The starting design was a 76-residue minibinder that laid two helices against a largely helical face of its target, a transporter protein from Longibacter salinarum. Nothing was measured in the lab: every structure and every effect described here was computed.

Target sequence: MGDAGESSSDPLAESLAQAAEALSSRGTSDLGTLLSDMGPVLLDDEFVYLTVPDDPEEWPDALTQAEPIGTFREEEGESWIVARSVADEAEMTYDVVFRGITLSVHSSLTAIGFLAVLTFALSEQGIAVNVVSATYHDHLFVPKERVRETMAVLKGLQAGGSEIQKDVEQA

Starting binder: QSPEEQALEIAETLTSIFAGAIKSLMEAAEEEAEEEEETEEERERREERYERSLERMIEFAEAVALTYLRRVLEQQ

Predicted complex (target, then binder):
Amino acid sequence: MGDAGESSSDPLAESLAQAAEALSSRGTSDLGTLLSDMGPVLLDDEFVYLTVPDDPEEWPDALTQAEPIGTFREEEGESWIVARSVADEAEMTYDVVFRGITLSVHSSLTAIGFLAVLTFALSEQGIAVNVVSATYHDHLFVPKERVRETMAVLKGLQAGGSEIQKDVEQA
Amino acid sequence: QSPEEQALEIAETLTSIFAGAIKSLMEAAEEEAEEEEETEEERERREERYERSLERMIEFAEAVALTYLRRVLEQQ
């Protein structure tokens, strides 16, 4: 009874707690530094999500030689994030086409509160974002039709971070 | 710095950051509008969406600041 998760089932409350935790432990100057150093890099490829066949011997050559940018094992099978051209060559179907963005700042420095601010800003623009947090970097996958807006949001957040750092240096 | 002053700084910092995001979006939208022959009506609706979005982002910034304040005061 002591762990009734009313607040834990509320995505907004969880985002607020994560942002507050980051700021209570590092302060607003650290957030400004992380944002100013974010360095979003748009990847060249277009990406799709696929579920690959269970038996690798039945894979088309395109899948056998593919280098997916990410994989995840699910109960339904293995999910790949892979270049759109691979899926097309393999004659596989997909729904949404994504563009990928790598955040140059190291993921160990981006604390959960940092990502909460980013994803909230994107959600306010109605942009669905898939976050892949890897060992060194966080990567964002957004519908390709929304990538121009996404990059604008990220660059705007980065500029805001730089303005915070200028204010600190002038003090 | 008091917890109240820290909370205010958090709200102001996040507000400034979100204003930067909206400013960048507006600049990008102006470039796209030139390319796609946006009507005046479409421009007004777009600008209203960004304004309302910024208002919600400011409310979020204030909520984060209040959450911070509440947590600090509960630890005392």
């Amino acid at each position: 009874m002591g762990d009734a998760g009313e607040s834990s089932s509320d995505p907004l409350a969880e985002s607020l707690a994560q942002a507050a935790e980051a700021l209570s432990s590092r302060g607003t100057s650290d957030l400004g530094t992380l944002l100013s150093d974010m360095g979003p890099v748009l990847l060249d490829d277009e990406f799709v999500y696929l579920t690959v066949p269970d038996d690798p011997e039945e894979w088309p050559d395109a899948l056998t030689q593919a280098e997916p940018i990410g994989t995840f094992r699910e109960e339904e099978g293995e999910s790949w994030i892979v270049a759109r051209s691979v899926a097309d060559e393999a004659e596989m179907t997909y729904d949404v086409v994504f563009r990928g963005i790598t955040l140059s700042v190291h993921s160990s420095l981006t604390a959960i509160g940092f990502l909460a601010v980013l994803t909230f800003a994107l959600s306010e623009q109605g942009i669905a974002v898939n976050v892949v947090s890897a060992t060194y970097h966080d990567h964002l996958f957004v519908p390709k039709e929304r990538v121009r807006e996404t990059m604008a949001v990220l660059k705007g957040l980065q500029a805001g971070g730089s303005e915070i750092q200028k204010d600190v240096e002038q003090a | 710095q008091s917890p109240e002053e820290q909370a205010l700084e958090i709200a102001e910092t996040l507000t400034s950051i979100f204003a930067g995001a909206i400013k960048s979006l507006m600049e990008a939208a102006e470039e796209e509008a030139e390319e796609e022959e946006e009507t005046e009506e479409e421009r007004e609706r777009r600008e209203e969406r960004y304004e309302r979005s910024l208002e919600r982002m400011i409310e979020f910034a204030e909520a984060v600041a209040l959450t911070y304040l509440r947590r600090v005061l509960e630890q005392q």

On the binder's first helix, E9, I10 and T13 gathered around target T28, with E9 forming a hydrogen bond. Binder I17, F18, A21 and L25 met a mostly nonpolar surface that included target L31, L35, V117, F120, V153 and L157, while binder S24 hydrogen-bonded to the backbone of target A152. On the second helix, binder M57 and F60 rested on target F120, and V64 and Y68 lay against target A20 and S24. Binder S53 hydrogen-bonded to target Q125, and binder R56 and R71 formed salt bridges with target E124 and E21, respectively.

Each mutant was built on the best design so far, called the working design, and was compared with it. Substitutions always refer to the binder.

Within the first helix, the Q6R change did not alter the predicted affinity for the target. The glutamine had made no consistent contact, whereas the longer arginine reached the backbone of target L23 and formed a hydrogen bond. An exposed bond like this may gain little, since it replaces bonds to water and restrains a flexible side chain. Q6 was retained.

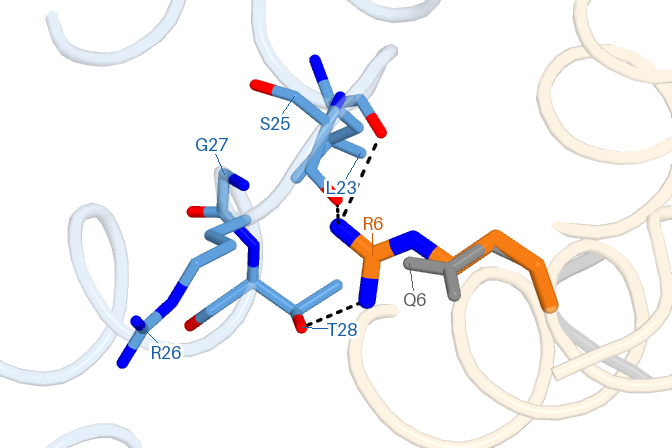
Q6R is shown near target L23 and T28, with the old side chain in gray, the new one in orange and target residues in blue. Dashes in these pictures mark polar contacts in a single prediction; only those that persist from model to model count as bonds in the text.

The predicted effect of L14V on binding was negative. The leucine, in the first helix, had only grazed target L31 and V117, and the valine merely brushed target L23. Such light contacts explain little of the decline. Valine is shorter and less suited to a helix, so it may have supported the surrounding packing less well. The working design kept L14.

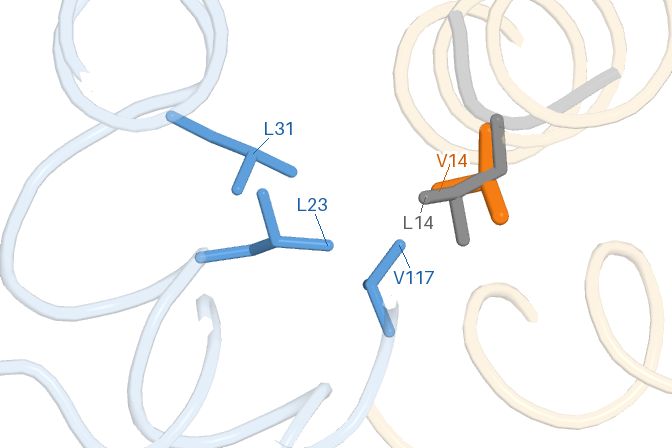
L14V is shown with target L23, L31 and V117.

The G20N mutant was predicted to bind the target better. With no side chain, this first-helix glycine had scarcely reached target G156. Asparagine packed against target G160 and hydrogen-bonded to target E163. Glycines leave room on the surface of a target helix, and the asparagine probably filled some of it while offering its amide to the nearby carboxylate. G20N entered the working design.

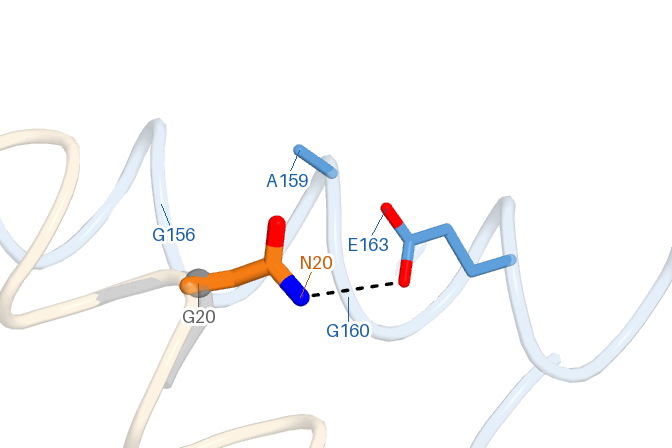
G20N is shown beside target G156, A159, G160 and E163.

Owing to T13I/M57F, the modelled complex weakened greatly. In the first helix, I13 still lay against target T28 and I164, and in the second, F57 met the same target F120, A121 and E124 as the methionine had. However, binder E9 lost its hydrogen bond to target T28. Because the new residues kept the old partners, the contacts hardly account for so large a drop. A rigid ring may have fitted less well than flexible methionine, or the threonine hydroxyl may have mattered, but the two changes could not be separated. Both were discarded.

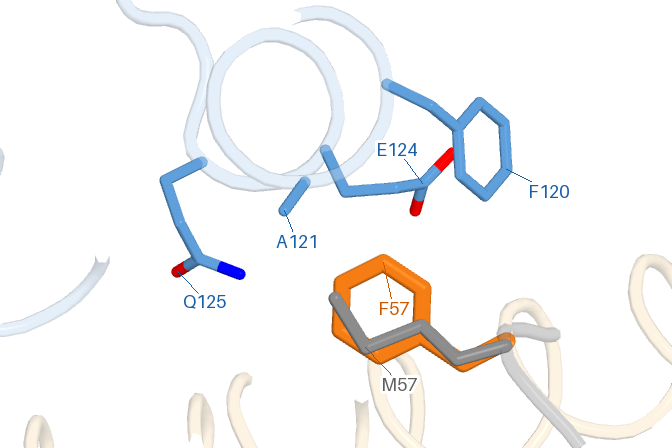
M57F is shown with target F120, A121, E124 and Q125.

The calculation estimated that S53K/R71W sharply diminished binding. Both positions lay in the second helix, where S53 had hydrogen-bonded to target Q125 and R71, in the current working design, only skimmed target A17. The mutant could not be placed on the target with any confidence, so its contacts could not be read and neither substitution could be singled out. The pair was dropped.

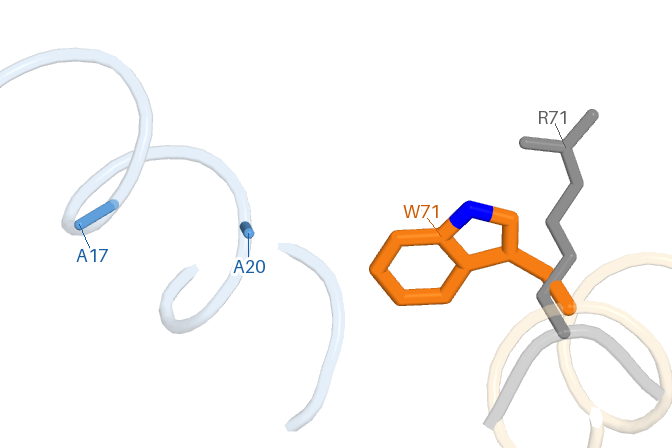
R71W is shown near target A17 and A20.

A28L/F60Y, within the binding region, was predicted to favor binding to the target. In the first helix, the alanine had been at the limit of contact with target R148 and A152, whereas leucine packed against both and against target E149. Long charged side chains have nonpolar stems on which a leucine can rest. In the second helix, tyrosine preserved the phenylalanine's contacts with target L16 and F120, reached target L12, and hydrogen-bonded to target S15. Binder R71 also regained its salt bridge with target E21. Either substitution could have supplied the gain, and both were carried forward.

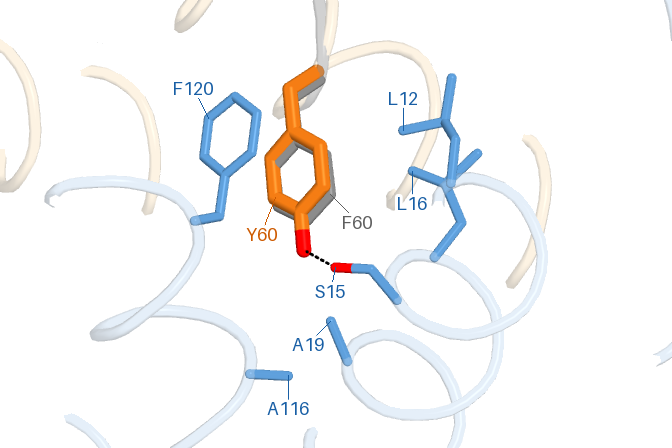
F60Y is shown among target L12, S15, L16 and F120.

The first-helix changes L25I/E32D left the computed affinity about where it was. Isoleucine met the same target Q125, E149 and V153 as leucine had. Aspartate kept the glutamate's salt bridge to target R148, although the shorter side chain no longer packed against it. Elsewhere, binder S53 gained a hydrogen bond to the backbone of target E124, and binder I17 lost contact with target L157. Preserving nonpolar bulk at one site and negative charge at the other was apparently enough. The working design stayed as it was.

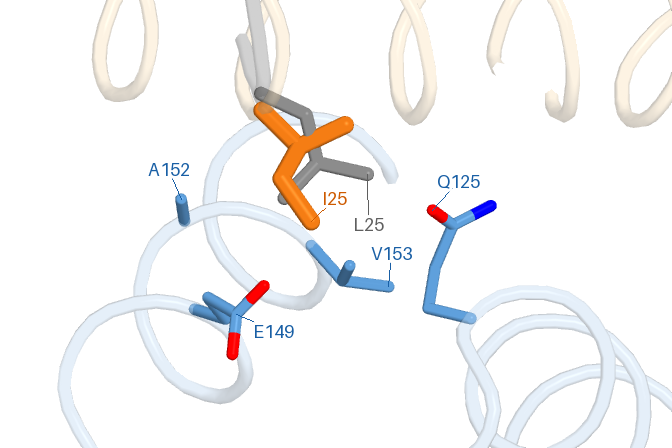
L25I is shown with target Q125, E149, A152 and V153.

The effect of A63G on modelled binding was neutral. Removing this second-helix methyl group reduced a packing contact with target L16 to a glancing one. Meanwhile, binder Y60 settled against target S15 and hydrogen-bonded to its backbone, which may have offset the loss. With no net advantage to glycine, A63 remained.

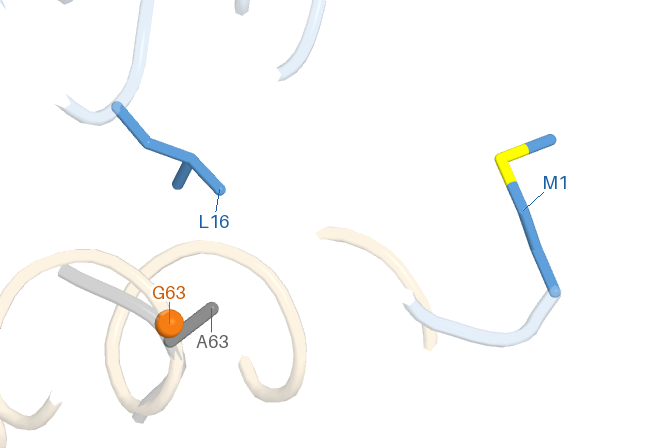
A63G is shown near target M1 and L16.

The S16K mutant was expected to bind the target about as well as the working design. The serine, in the first helix, had been just within reach of target E163. Lysine lay along that residue and formed a salt bridge with target D167. The charges were complementary, but water competes strongly for surface ion pairs, which may be why no benefit appeared. S16K was not adopted.

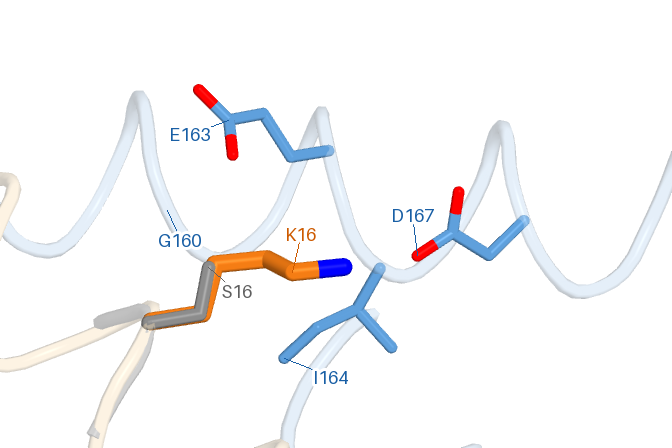
S16K is shown with target E163, I164 and D167.

With S24A/L28G, the predicted complex weakened. Both substitutions trimmed side chains on the first helix. A24 packed against target A152 but lacked the hydroxyl that had bonded to its backbone, and G28 gave up all the leucine's packing on target R148, E149 and A152. A new contact between binder A21 and target V153 did not make up the difference. The lost bond, the lost packing and glycine's tendency to loosen a helix could each have contributed. S24 and L28 stayed.

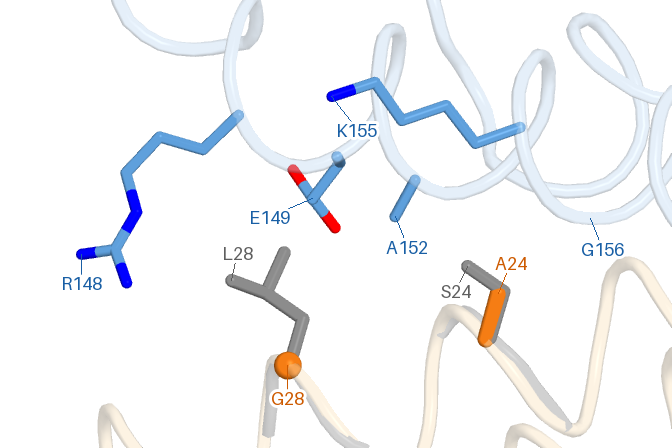
S24A/L28G is shown with target R148, E149, A152 and K155.

When Q6R was tried on the updated working design, the model estimated that it did not change binding. The glutamine again had no stable partner, and this time the arginine hydrogen-bonded to the backbones of both target L23 and S24. The same result in two backgrounds suggested that these peripheral bonds were worth little. Q6 was kept.

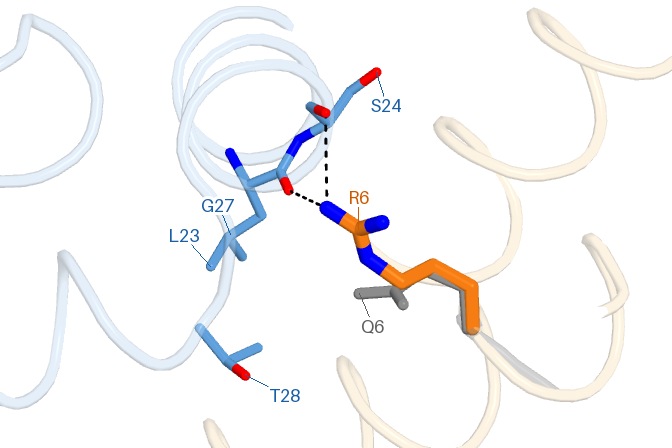
Q6R is shown near target L23, S24, G27 and T28.

R56A/Y60W, in the second helix, had a neutral influence on predicted binding. Alanine gave up the arginine's salt bridge to target E124 and made only faint contact there and at target F120. Tryptophan lost the tyrosine's contact with target L12 and its hydrogen bond to target S15, but kept target L16 and F120 and added target A19 and V117. Binder E9 also gained packing on target T28. The larger ring may have compensated for the missing polar interactions, or those may have contributed little to begin with. Neither substitution was carried forward.

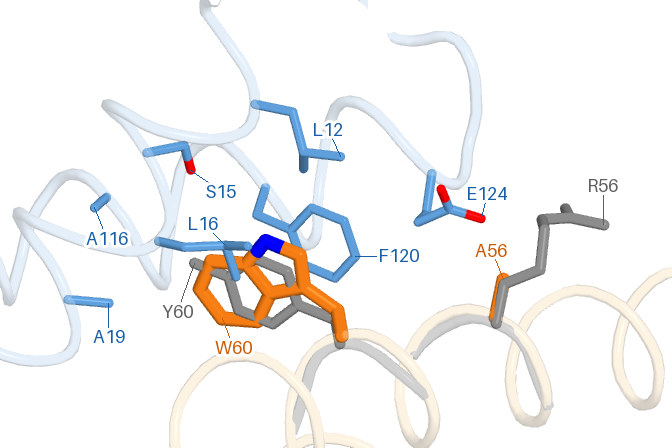
R56A/Y60W is shown with target L12, S15, L16, A19, F120 and E124.

Within the binder, A21V/R46T increased the predicted affinity for the target. In the first helix, alanine had packed only against target L157, while valine also reached target V153 and G156. Position 46, in the second helix, had no lasting target contact as either arginine or threonine. Around them, binder S16 and S53 gained hydrogen bonds to target E163 and E124, respectively, and binder E35 formed a salt bridge with target R148. Binder I17 lost contact with target L157, as did binder F18 with target A121. Better filling of a nonpolar hollow by valine was a plausible cause, though an indirect effect of R46T could not be excluded. Both joined the working design.

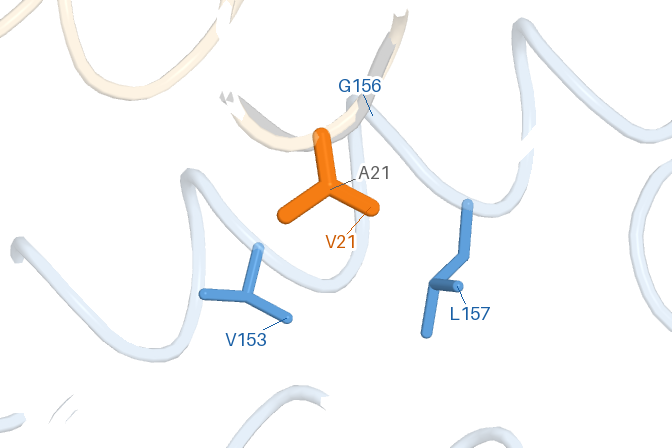
A21V is shown against target V153, G156 and L157.

The computed effect of S24W/S53K on binding was negative. Tryptophan spread from the first helix over target A152, K155 and G156, but the serine's bond to the backbone of target A152 was gone. On the second helix, lysine packed against target Q125 and kept a hydrogen bond to it, while losing the serine's bond to target E124. Binder R56 also stopped packing on target E124, and binder I17 recovered its contact with target L157. The added bulk may have been a poor trade for short, well-placed hydrogen bonds, although the share of each substitution was unknown. Both serines were retained.

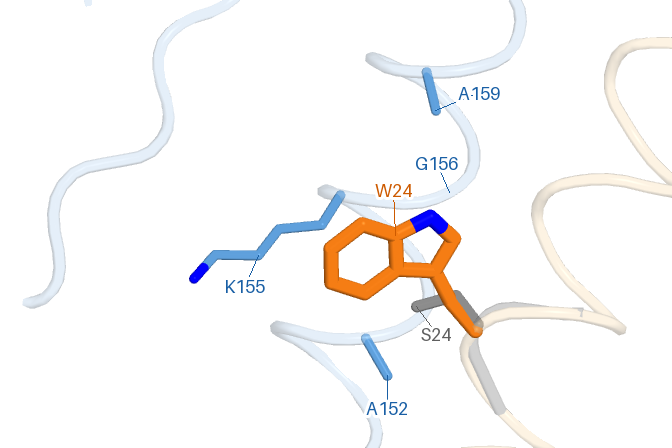
S24W is shown with target A152, K155, G156 and A159.

The E38A mutant bound the target about as well in the prediction. This position lay in the loop between the binder's helices, and neither glutamate nor alanine made a persistent contact with the target. Removing a charge so far from the interface apparently mattered little, and E38 was left in place.

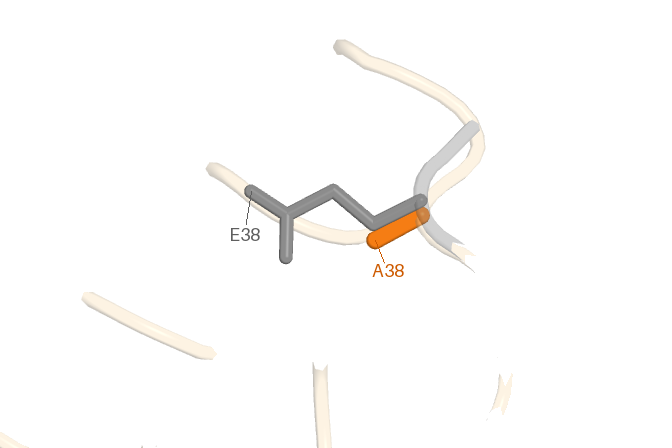
E38A is shown with no target residue close enough to be drawn.

With E27K, the modelled complex held together much as before. The first-helix glutamate had made only marginal contact with target K155, and the lysine had no regular partner. Reversing the charge beside a target lysine might seem costly, but there had been no steady salt bridge to break. The working design kept E27.

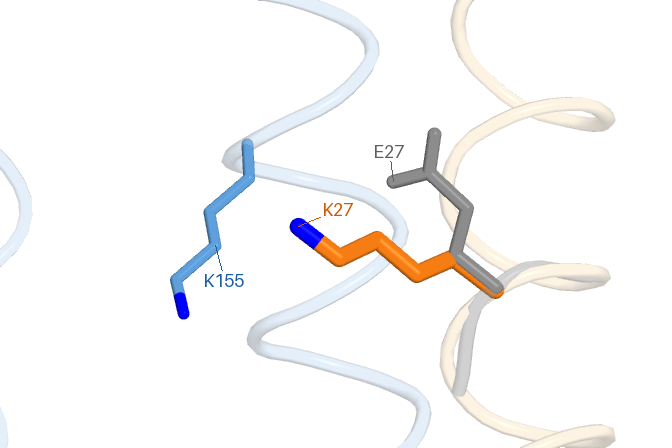
E27K is shown near target K155.

The model estimated that S53M left binding essentially unchanged. On the second helix, methionine replaced the serine's hydrogen bonds to target E124 and Q125 with packing against the same residues. Binder Y50 picked up packing and a hydrogen bond at target Q125, while binder L25 and R56 lost their packing on target E149 and E124, respectively. The gains and losses seemed to balance, which showed that serine was not the only workable residue here. S53M was not adopted.

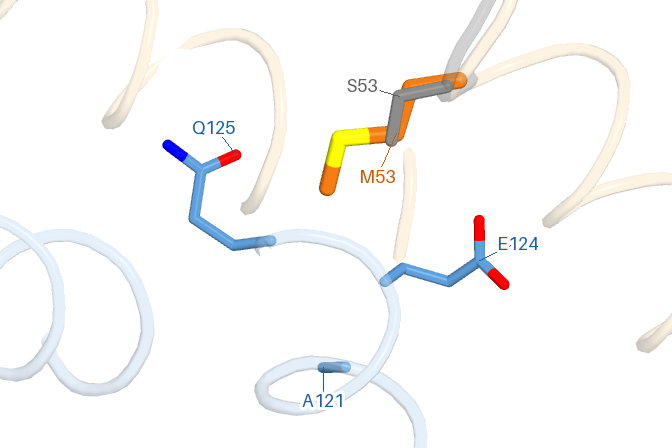
S53M is shown with target A121, E124 and Q125.

The best design overall carried G20N/A21V/A28L/R46T/F60Y. It was predicted to bind far better than the starting design, and its interface was modelled with confidence.

Final binder: QSPEEQALEIAETLTSIFANVIKSLMELAEEEAEEEEETEEERERTEERYERSLERMIEYAEAVALTYLRRVLEQQ

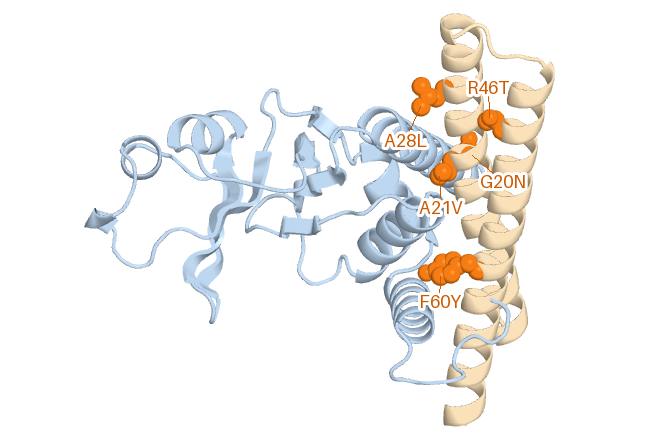
The whole final complex is shown with the target in pale blue, the binder in pale orange and the side chains that differ from the start as orange spheres.

Taken together, the predictions favored a first helix that filled the space along the target helix running from R148 to I164. The clearest evidence was for asparagine at binder position 20, next to target G160 and E163, since it helped on its own. Valine at 21 and leucine at 28 each arrived with a second substitution, but both pointed toward modest nonpolar enlargement. Around them, binder L14, I17, F18 and a leucine or isoleucine at 25 supplied nonpolar packing, S24 offered a hydroxyl to the target backbone, and an acid at 32 paired with target R148. On the second helix, the predictions favored keeping methionine at 57 and an aromatic ring at 60 over target F120, with either serine or methionine at 53.

The changes to avoid, by the same predictions, were shortening binder L14 to valine and the combinations T13I/M57F, S53K/R71W, S24A/L28G and S24W/S53K. Losing the hydroxyl at 24 and placing lysine at 53 each recurred among these, though neither was tested alone. Charge changes at binder positions 6, 16, 27 and 38 brought no predicted benefit, so effort was better spent on side chains sized to fit the central contact surface.